Designing a minibinder against alkylmercury lyase

A loop cysteine of alkylmercury lyase sits in the middle of the site considered here, on a stretch of chain that offers a binder both backbone hydrogen bonds and hydrophobic side chains. Nearby, a helix presents an isoleucine and two glutamates.

The target sequence is: MILFQYFCGCPNSSITLANLQSVMRKQHIPDDNLDIVEISSIEQAEREKFSGSPTILIDNIDIYTLEKPVSFSFACRVYNIQGQNTGVLPESFIESRMDEIQQRLREVT

The starting minibinder, 66 residues long, is: GKYRWVWVNPEPEKRRFTLEELKAFVKEFRRRPPLGMMTINRDEETGEYDVEYAPMTLEEEPEPNQ

Computed backbone of the complex, before any changes:
Amino acid sequence: MILFQYFCGCPNSSITLANLQSVMRKQHIPDDNLDIVEISSIEQAEREKFSGSPTILIDNIDIYTLEKPVSFSFACRVYNIQGQNTGVLPESFIESRMDEIQQRLREVT
Amino acid sequence: GKYRWVWVNPEPEKRRFTLEELKAFVKEFRRRPPLGMMTINRDEETGEYDVEYAPMTLEEEPEPNQ
């Protein structure tokens, strides 16, 4: 349900993963709902539509864009959070976007 | 912490690469600084890759006067 994608050598991945896992603990989301996937080649990045490291998808929806990925990247991804450029997704941002996606799913059904 | 990430250029650049050129480009792009925008799409007719990219760098913020 939750997919965490990264490539080896991106320094922001471990920080963002820790933030994600902290939010999961707060919301009582079991560890087996998280799949952690290393993207190790351009060919894999294309197949998986990897948006850069790190990326968090919930039900194939990117928590940053709130859309399904369509192209790909193999760079350390830039996020603009509260007007600041960063490579790290903070806990509060992750929590807010998880709530947003959950709300959108309820509205569809 | 008196640094911020800024774009190197005001506009993204676009280039077309073969797969082998793209591998080399990605390696260099990720060296330093480690953040940037990169979007890759493969041209199905040629098998080559269209890449739009914009690297970032750290800029030192001015210090206050004493």
């Amino acid at each position: 349900m939750i997919l965490f994608q990264y490539f080896c050598g991106c320094p922001n991945s471990s920080i963002t993963l820790a933030n994600l896992q902290s939010v999961m603990r707060k919301q009582h989301i079991p560890d087996d709902n998280l799949d952690i996937v290393e993207i190790s080649s351009i060919e894999q990045a294309e197949r998986e539509k990897f948006s850069g490291s790190p990326t968090i998808l919930i039900d194939n929806i990117d928590i940053y864009t709130l859309e399904k990925p369509v192209s790909f990247s193999f760079a350390c991804r830039v996020y603009n959070i509260q007007g600041q450029n960063t490579g790290v997704l903070p806990e509060s941002f992750i929590e807010s976007r998880m709530d947003e996606i959950q709300q959108r799913l309820r509205e569809v059904t | 912490g008196k640094y911020r990430w800024v774009w190197v250029n005001p506009e993204p650049e676009k280039r077309r690469f073969t797969l082998e050129e793209l591998k080399a480009f990605v390696k260099e792009f990720r060296r330093r600084p480690p953040l940037g925008m990169m979007t890759i799409n493969r041209d199905e007719e040629t098998g080559e890759y269209d890449v739009e990219y914009a690297p970032m760098t750290l800029e030192e913020e001015p210090e206050p006067n004493q």

The cysteine is target Cys76. The binder's third strand runs along its loop, with Gly36, Met38 and Ile40 making backbone hydrogen bonds to target Cys76, Ser73 and Phe72, respectively. The binder's helix lies against target Phe7, Ile42, Phe74 and Ala75, and binder Lys23 and Arg42 form salt bridges with target Glu43 and Glu46.

All structures and outcomes here are computed predictions, and none has been confirmed by experiment. Each variant makes one or more swaps in the binder, starting from the best design so far, and its swaps are kept only if it ranks higher than that design.

What does p.Arg30Ile + p.Pro55Ala + p.Met56Leu do to the starting design? The variant scores above it, and all three swaps are kept. In the binder's helix, Ile30 still rests against target Phe7 but gives up the arginine's contact with target Ala75 and its hydrogen bond to the Phe74 backbone. On the binder's fourth strand, Leu56 covers target Val78 and Asn85 as methionine did, while position 55 makes no lasting contact. Binder Gly36 gains a backbone hydrogen bond with target Val78, and binder Met38 shifts from target Ala75 to Phe74. The added backbone pairing may help, but no single swap can be credited.

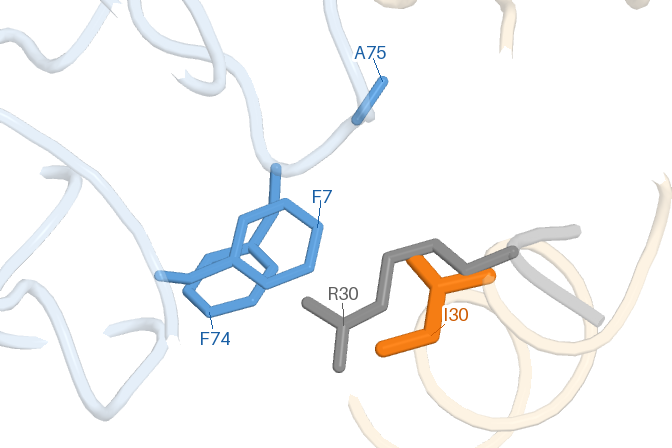
Close-up of p.Arg30Ile, with the old side chain gray, the new one orange, and target Phe7, Phe74 and Ala75 blue. Dashes in these pictures mark polar contacts in a single prediction; a bond that most other predictions lack is treated as absent in the text.

How does p.Val26Glu + p.Leu35Pro + p.Tyr49Glu fare? It ranks far lower, and the binder cannot be placed with confidence. Binder Val26 had covered target Ile42 and Phe74, binder Leu35 had nestled among target Cys76, Val78, Thr86 and Gly87, and binder Tyr49 had engaged target Phe72 and Glu46. Charges on hydrophobic surfaces and a proline in the binder's loop are all plausible causes, and their effects cannot be separated.

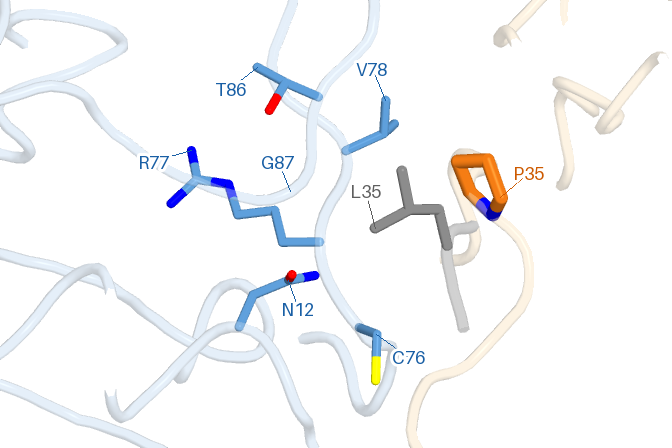
The swap p.Leu35Pro laid onto the earlier pose, near target Cys76, Val78, Thr86 and Gly87.

What about p.Tyr49Trp, which trades one aromatic ring for another? It is predicted to be severely damaging, leaving no reliable binding pose. On the binder's fourth strand, Tyr49 leans on target Phe72 and hydrogen bonds to target Glu46. Tryptophan lacks the hydroxyl and is bulkier, so it probably cannot do both jobs in the same space.

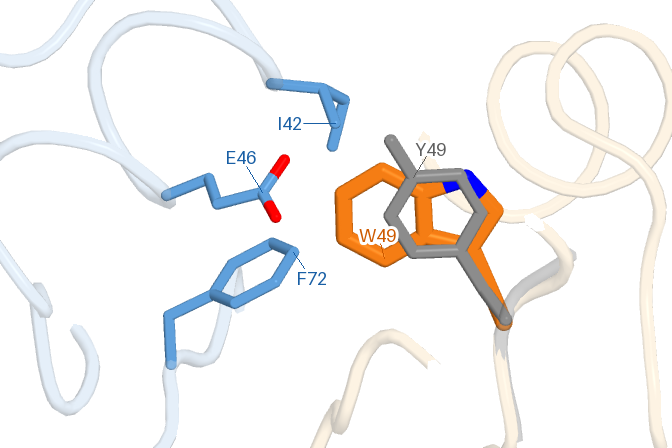
The swap p.Tyr49Trp laid onto the earlier pose, with target Ile42, Glu46 and Phe72.

Where does p.Arg42Leu rank? It ranks lower than the best design so far. Arg42, on the binder's third strand, forms a salt bridge with target Glu46, whereas leucine only grazes that glutamate. Losing the charge pair is the likely cost.

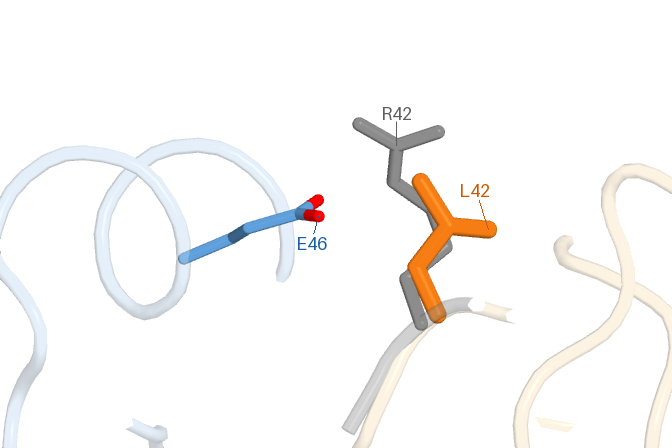
Close-up of p.Arg42Leu beside target Glu46.

What follows from p.Ile40His? The variant scores far below the best design so far, and its placement is uncertain. Binder Ile40 pairs its backbone with target Phe72 and presses against both Phe72 and Ser73. A flat, polar histidine ring is presumably a poor substitute for that branched hydrocarbon.

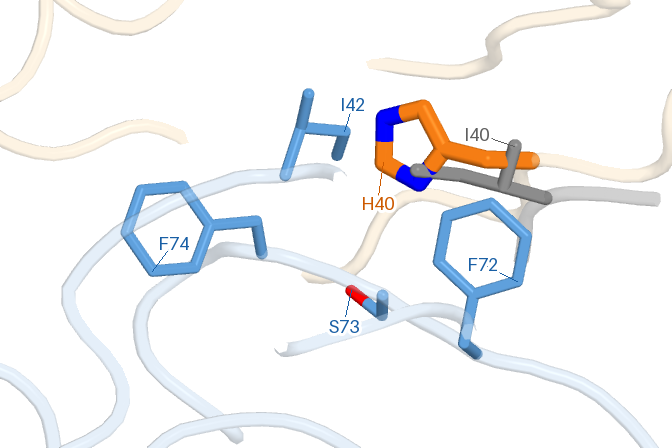
Close-up of p.Ile40His with target Ile42, Phe72, Ser73 and Phe74.

How does p.Arg32Glu + p.Pro34Glu + p.Glu59Arg compare? It is predicted to be advantageous and becomes the best design so far. Binder positions 32, in the helix, and 59, in the fourth strand, have no stable target contact before or after, and loop residue 34 merely brushes target Cys76 either way. The new contact is between binder Pro33 and target Pro11. Altered charge or loop shape may contribute, but the contacts do not settle the cause.

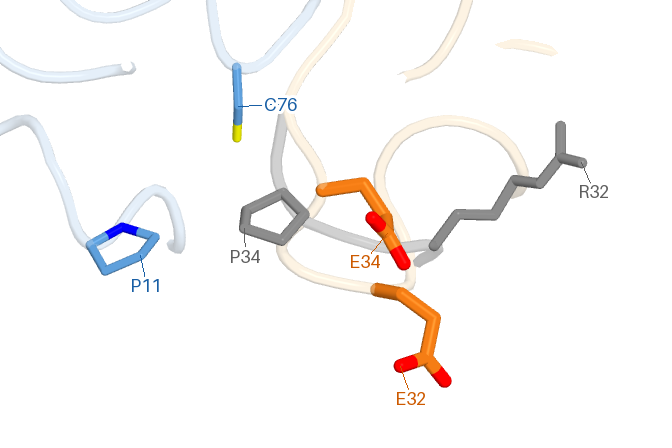
Close-up of p.Pro34Glu and p.Arg32Glu with target Pro11 and Cys76.

What is the effect of p.Val8Tyr? The variant ranks lower. Neither side chain at this binder loop position stays in touch with the target, yet two backbone hydrogen bonds disappear, from binder Trp5 to target Asn85 and from binder Gly36 to target Val78. The larger ring may act indirectly, changing how the strands sit.

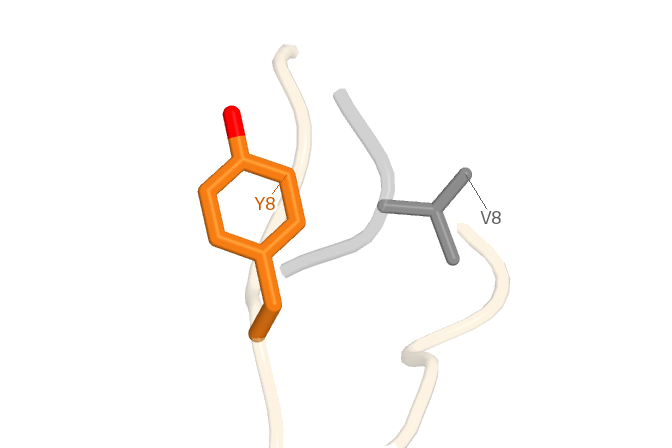
Close-up of p.Val8Tyr, with the old binder laid onto the new pose.

And p.Glu63Val? It scores below the best design so far. This loop position near the binder's end has no lasting target contact in either form. Binder Leu19 gains contact with target Ile42 while binder Pro33 leaves target Pro11, an exchange that does not clearly explain the drop.

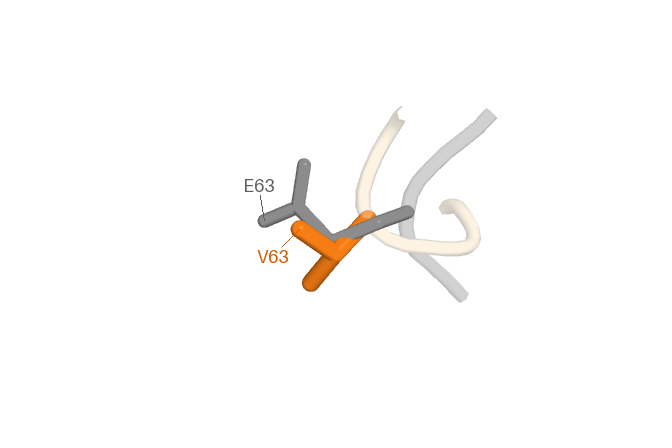
Close-up of p.Glu63Val, with no target residue near enough to draw.

What happens with p.Leu35Tyr? It ranks much lower. In the binder's loop, tyrosine keeps leucine's contacts with target Cys76, Val78 and Gly87, loses Thr86, and reaches target Pro11 and Asn12, hydrogen bonding to the latter. Meanwhile binder Trp5 loses its hydrogen bond to target Asn85, and binder Pro33 parts from target Pro11. The ring may be too large to fit without displacing its neighbours, so new contacts need not mean a better interface.

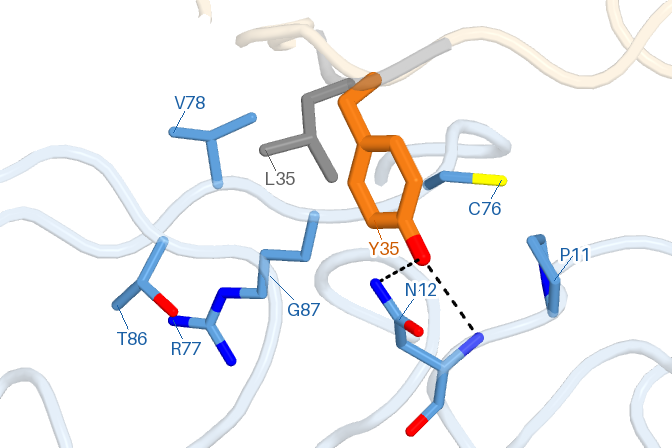
Close-up of p.Leu35Tyr among target Pro11, Asn12, Cys76, Val78, Thr86 and Gly87.

How does the design respond to p.Arg42Glu? The swap is predicted to be highly damaging, and no trustworthy pose emerges. It puts a negative charge where the binder's arginine had paired with target Glu46. Repulsion would explain why this costs more than neutral leucine did.

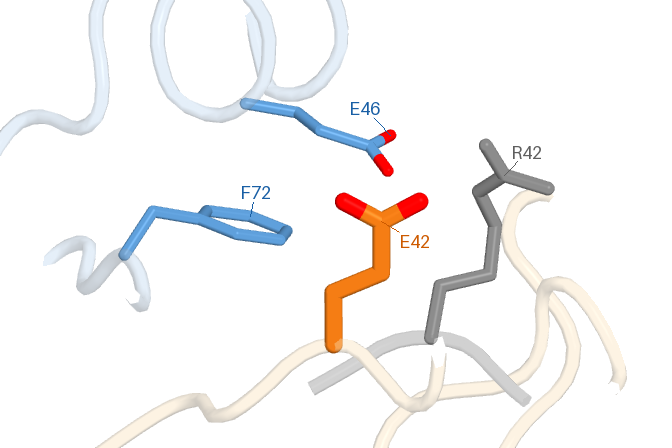
The swap p.Arg42Glu laid onto the earlier pose, with target Glu46 and Phe72.

Where does p.Leu22Met + p.Lys23Val + p.Phe29Met land? It scores far below the best design so far, with no dependable placement. In the binder's helix, Leu22 and Lys23 had both touched target Ile42, Lys23 had bridged to target Glu43, and Phe29 had covered target Ala75. Valine cannot form that salt bridge and suits helices poorly, though either methionine could share the blame.

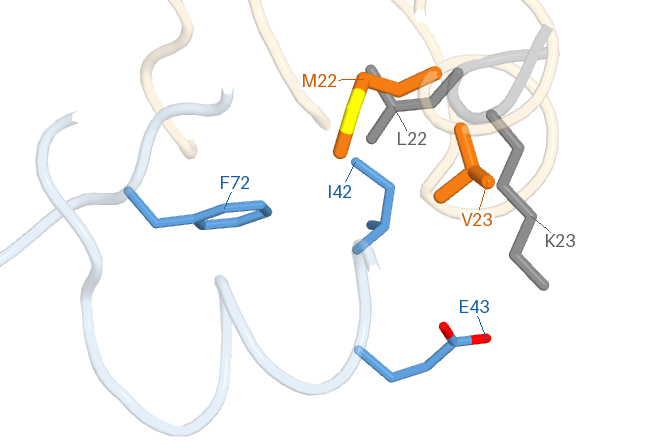
The swaps p.Lys23Val and p.Leu22Met laid onto the earlier pose, with target Ile42, Glu43 and Phe72.

What comes of p.Ile30Val + p.Pro33Leu + p.Leu35Lys? This variant ranks far lower. Binder Ile30, which in the best design so far touches target Phe74 as well as Phe7, keeps only Phe7 as valine. Binder residue 33 trades target Pro11 for a glancing contact with Gly9, and binder Lys35 just skims target Asn12, Cys76 and Val78. Binder Gly36 loses its bond to target Cys76, and binder Trp5 and Leu22 stop packing against target Asn85 and Ile42, although binder Met38 regains target Ala75. A charge in leucine's hydrophobic niche is a reasonable suspect, but it is not tested alone.

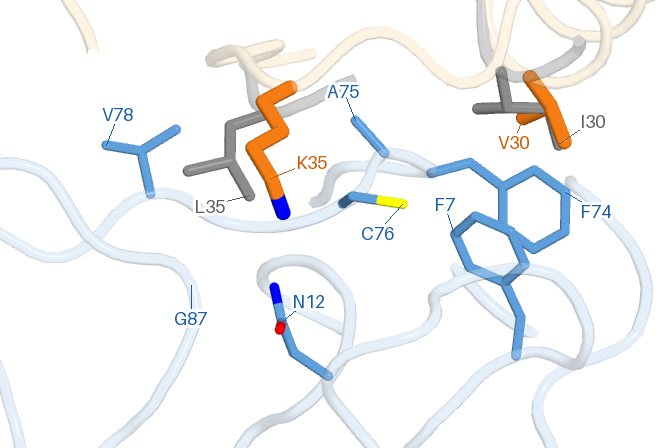
Close-up of p.Leu35Lys and p.Ile30Val with target Phe7, Asn12, Phe74, Cys76 and Val78.

How does p.Ile30Arg + p.Leu35Gln + p.Ile40Met perform? It is predicted to be very damaging, and its pose is unreliable. The swaps replace three branched hydrophobic binder residues that had faced target Phe7 and Phe74, the Val78 niche, and Phe72. Arginine at position 30 was compatible with the starting pose, which points tentatively to the other two.

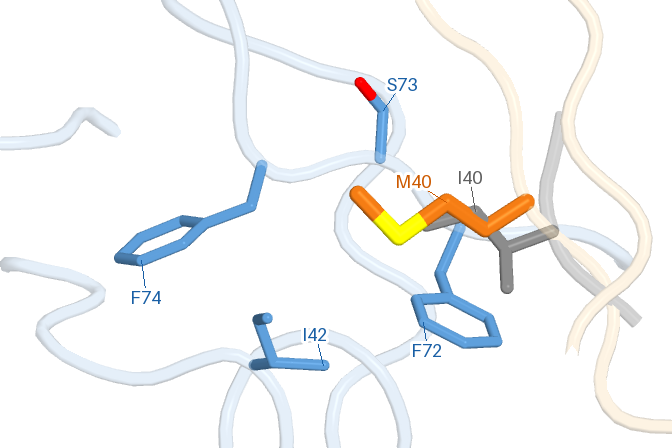
Close-up of p.Ile40Met with target Ile42, Phe72, Ser73 and Phe74.

What does p.Met38Lys + p.Arg42Leu + p.Leu56Tyr bring? It scores far below the best design so far and yields no convincing pose. Binder Met38 had lain against target Phe74, binder Arg42 had paired with target Glu46, and binder Leu56 had covered target Val78 and Asn85. Since p.Arg42Leu alone did less harm in an earlier design, the charge at 38 or the bulk at 56 probably adds to the loss.

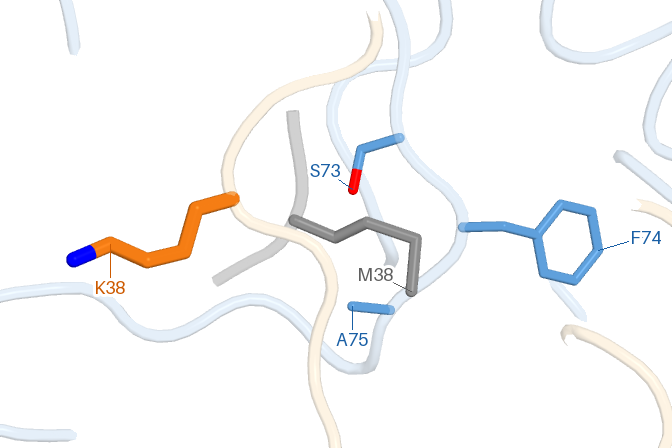
The swap p.Met38Lys laid onto the earlier pose, with target Ser73, Phe74 and Ala75.

How does p.Ile40Leu rank? It ranks far lower. Binder Leu40 keeps the backbone bond with target Phe72 and the packing against Phe72 and Ser73, and binder Arg42 even adds packing against target Glu46, so the contacts do not explain the result. One inference, consistent with histidine and methionine here too, is that this strand needs isoleucine's branching close to the backbone.

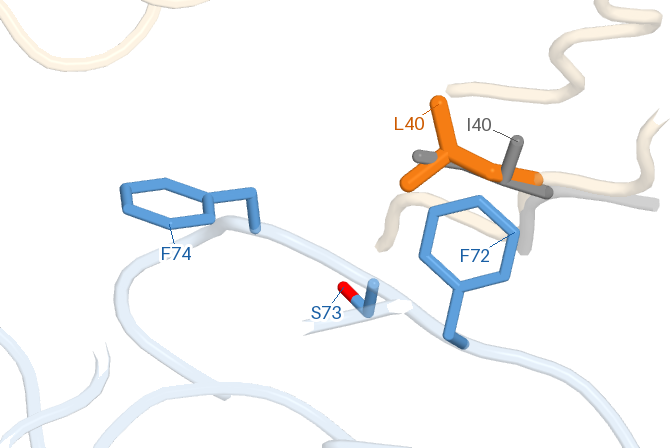
Close-up of p.Ile40Leu with target Phe72, Ser73 and Phe74.

What is the result of p.Pro33Tyr? It scores above the best design so far and is carried forward. The binder's proline had touched target Pro11, whereas tyrosine has no persistent partner on the target. Binder Met38 gains contact with target Ala75, and binder Leu35 loses contact with target Cys76. Removing proline may let the loop settle differently, but the contacts give no clear reason for the gain.

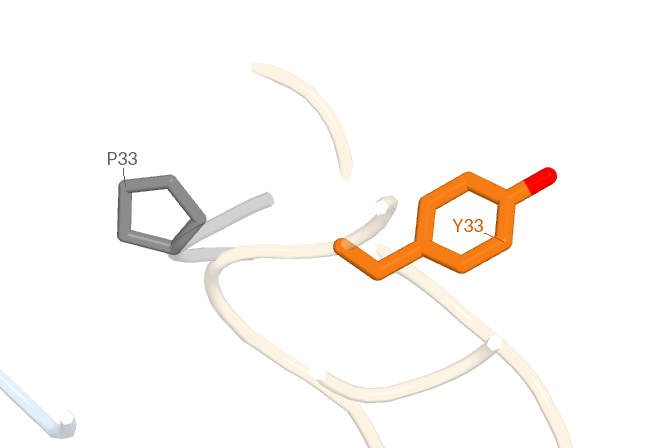
Close-up of p.Pro33Tyr, with the old binder laid onto the new pose.

How does p.Leu56Gln turn out? It is predicted to be strongly damaging. The binder's glutamine still lies against target Val78 and Asn85, but binder Leu35 lets go of Val78, and binder Leu19 replaces Lys23 against target Ile42. A polar amide probably complements the valine's hydrocarbon surface less well than leucine or methionine does.

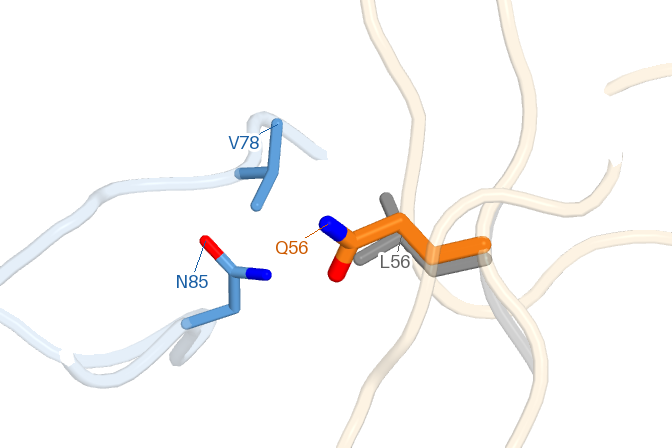
Close-up of p.Leu56Gln with target Val78 and Asn85.

What does p.Leu19Phe do? It is predicted to be tolerated, ranking about level with the best design so far, and is not kept. Leu19, in the binder's helix, hardly reaches target Ile42 and Glu43, while phenylalanine sits against both. Binder Tyr49 also gains packing against target Glu46, but the salt bridge from binder Lys23 to target Glu43 is lost. The gains and the loss may cancel.

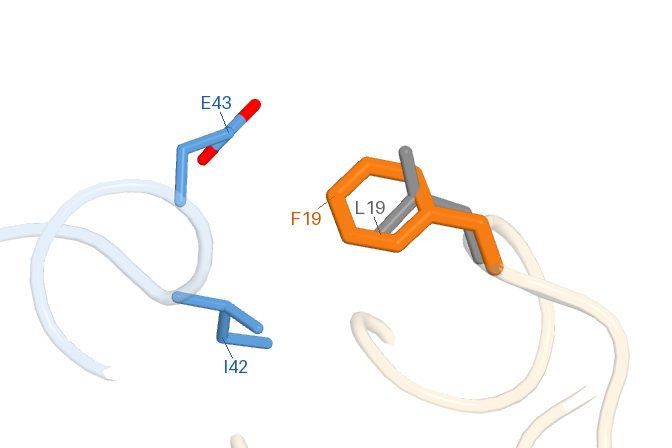
Close-up of p.Leu19Phe with target Ile42 and Glu43.

The best design overall carries p.Arg30Ile + p.Arg32Glu + p.Pro33Tyr + p.Pro34Glu + p.Pro55Ala + p.Met56Leu + p.Glu59Arg. It ranks far higher than the start, and its interface is predicted with confidence.

Its sequence is: GKYRWVWVNPEPEKRRFTLEELKAFVKEFIREYELGMMTINRDEETGEYDVEYAALTLREEPEPNQ

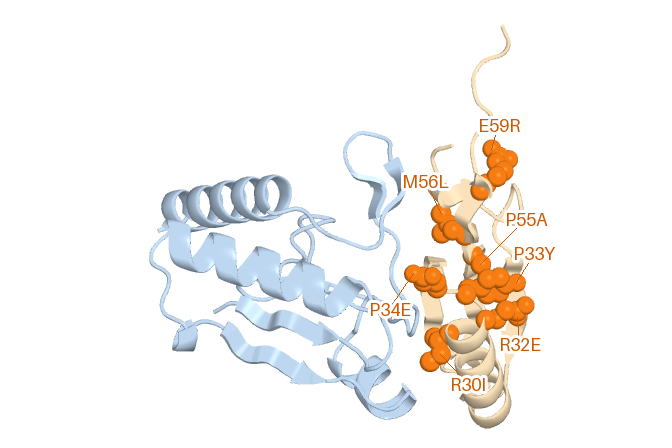
The whole final complex, with the target pale blue, the binder pale orange, and side chains that differ from the start as orange spheres.

The predictions favor a binder that lays a strand along the target loop from Phe72 to Val78, with backbone hydrogen bonds from binder Gly36, Met38 and Ile40. Around that strand they favor closely fitted hydrophobic side chains: isoleucine at binder position 40 against target Phe72, and leucines at binder positions 35 and 56 around target Val78. Target Glu46 is best served by a positive charge at binder position 42 and a tyrosine at 49. Single swaps support each of these five choices.

The favored design also sets binder Trp5 against target Asn85, pairs binder Lys23 with target Glu43, and covers target Phe7, Ile42, Phe74 and Ala75 with binder Leu22, Val26, Phe29, Ile30 and Met38, although none of these is tested alone. There appears to be room for change at binder positions 32 to 34, where the helix ends. The predictions argue against charged or polar residues on the hydrophobic contacts, a negative charge facing target Glu46, larger rings at binder positions 35 and 49, and even the modest step from isoleucine to leucine at position 40.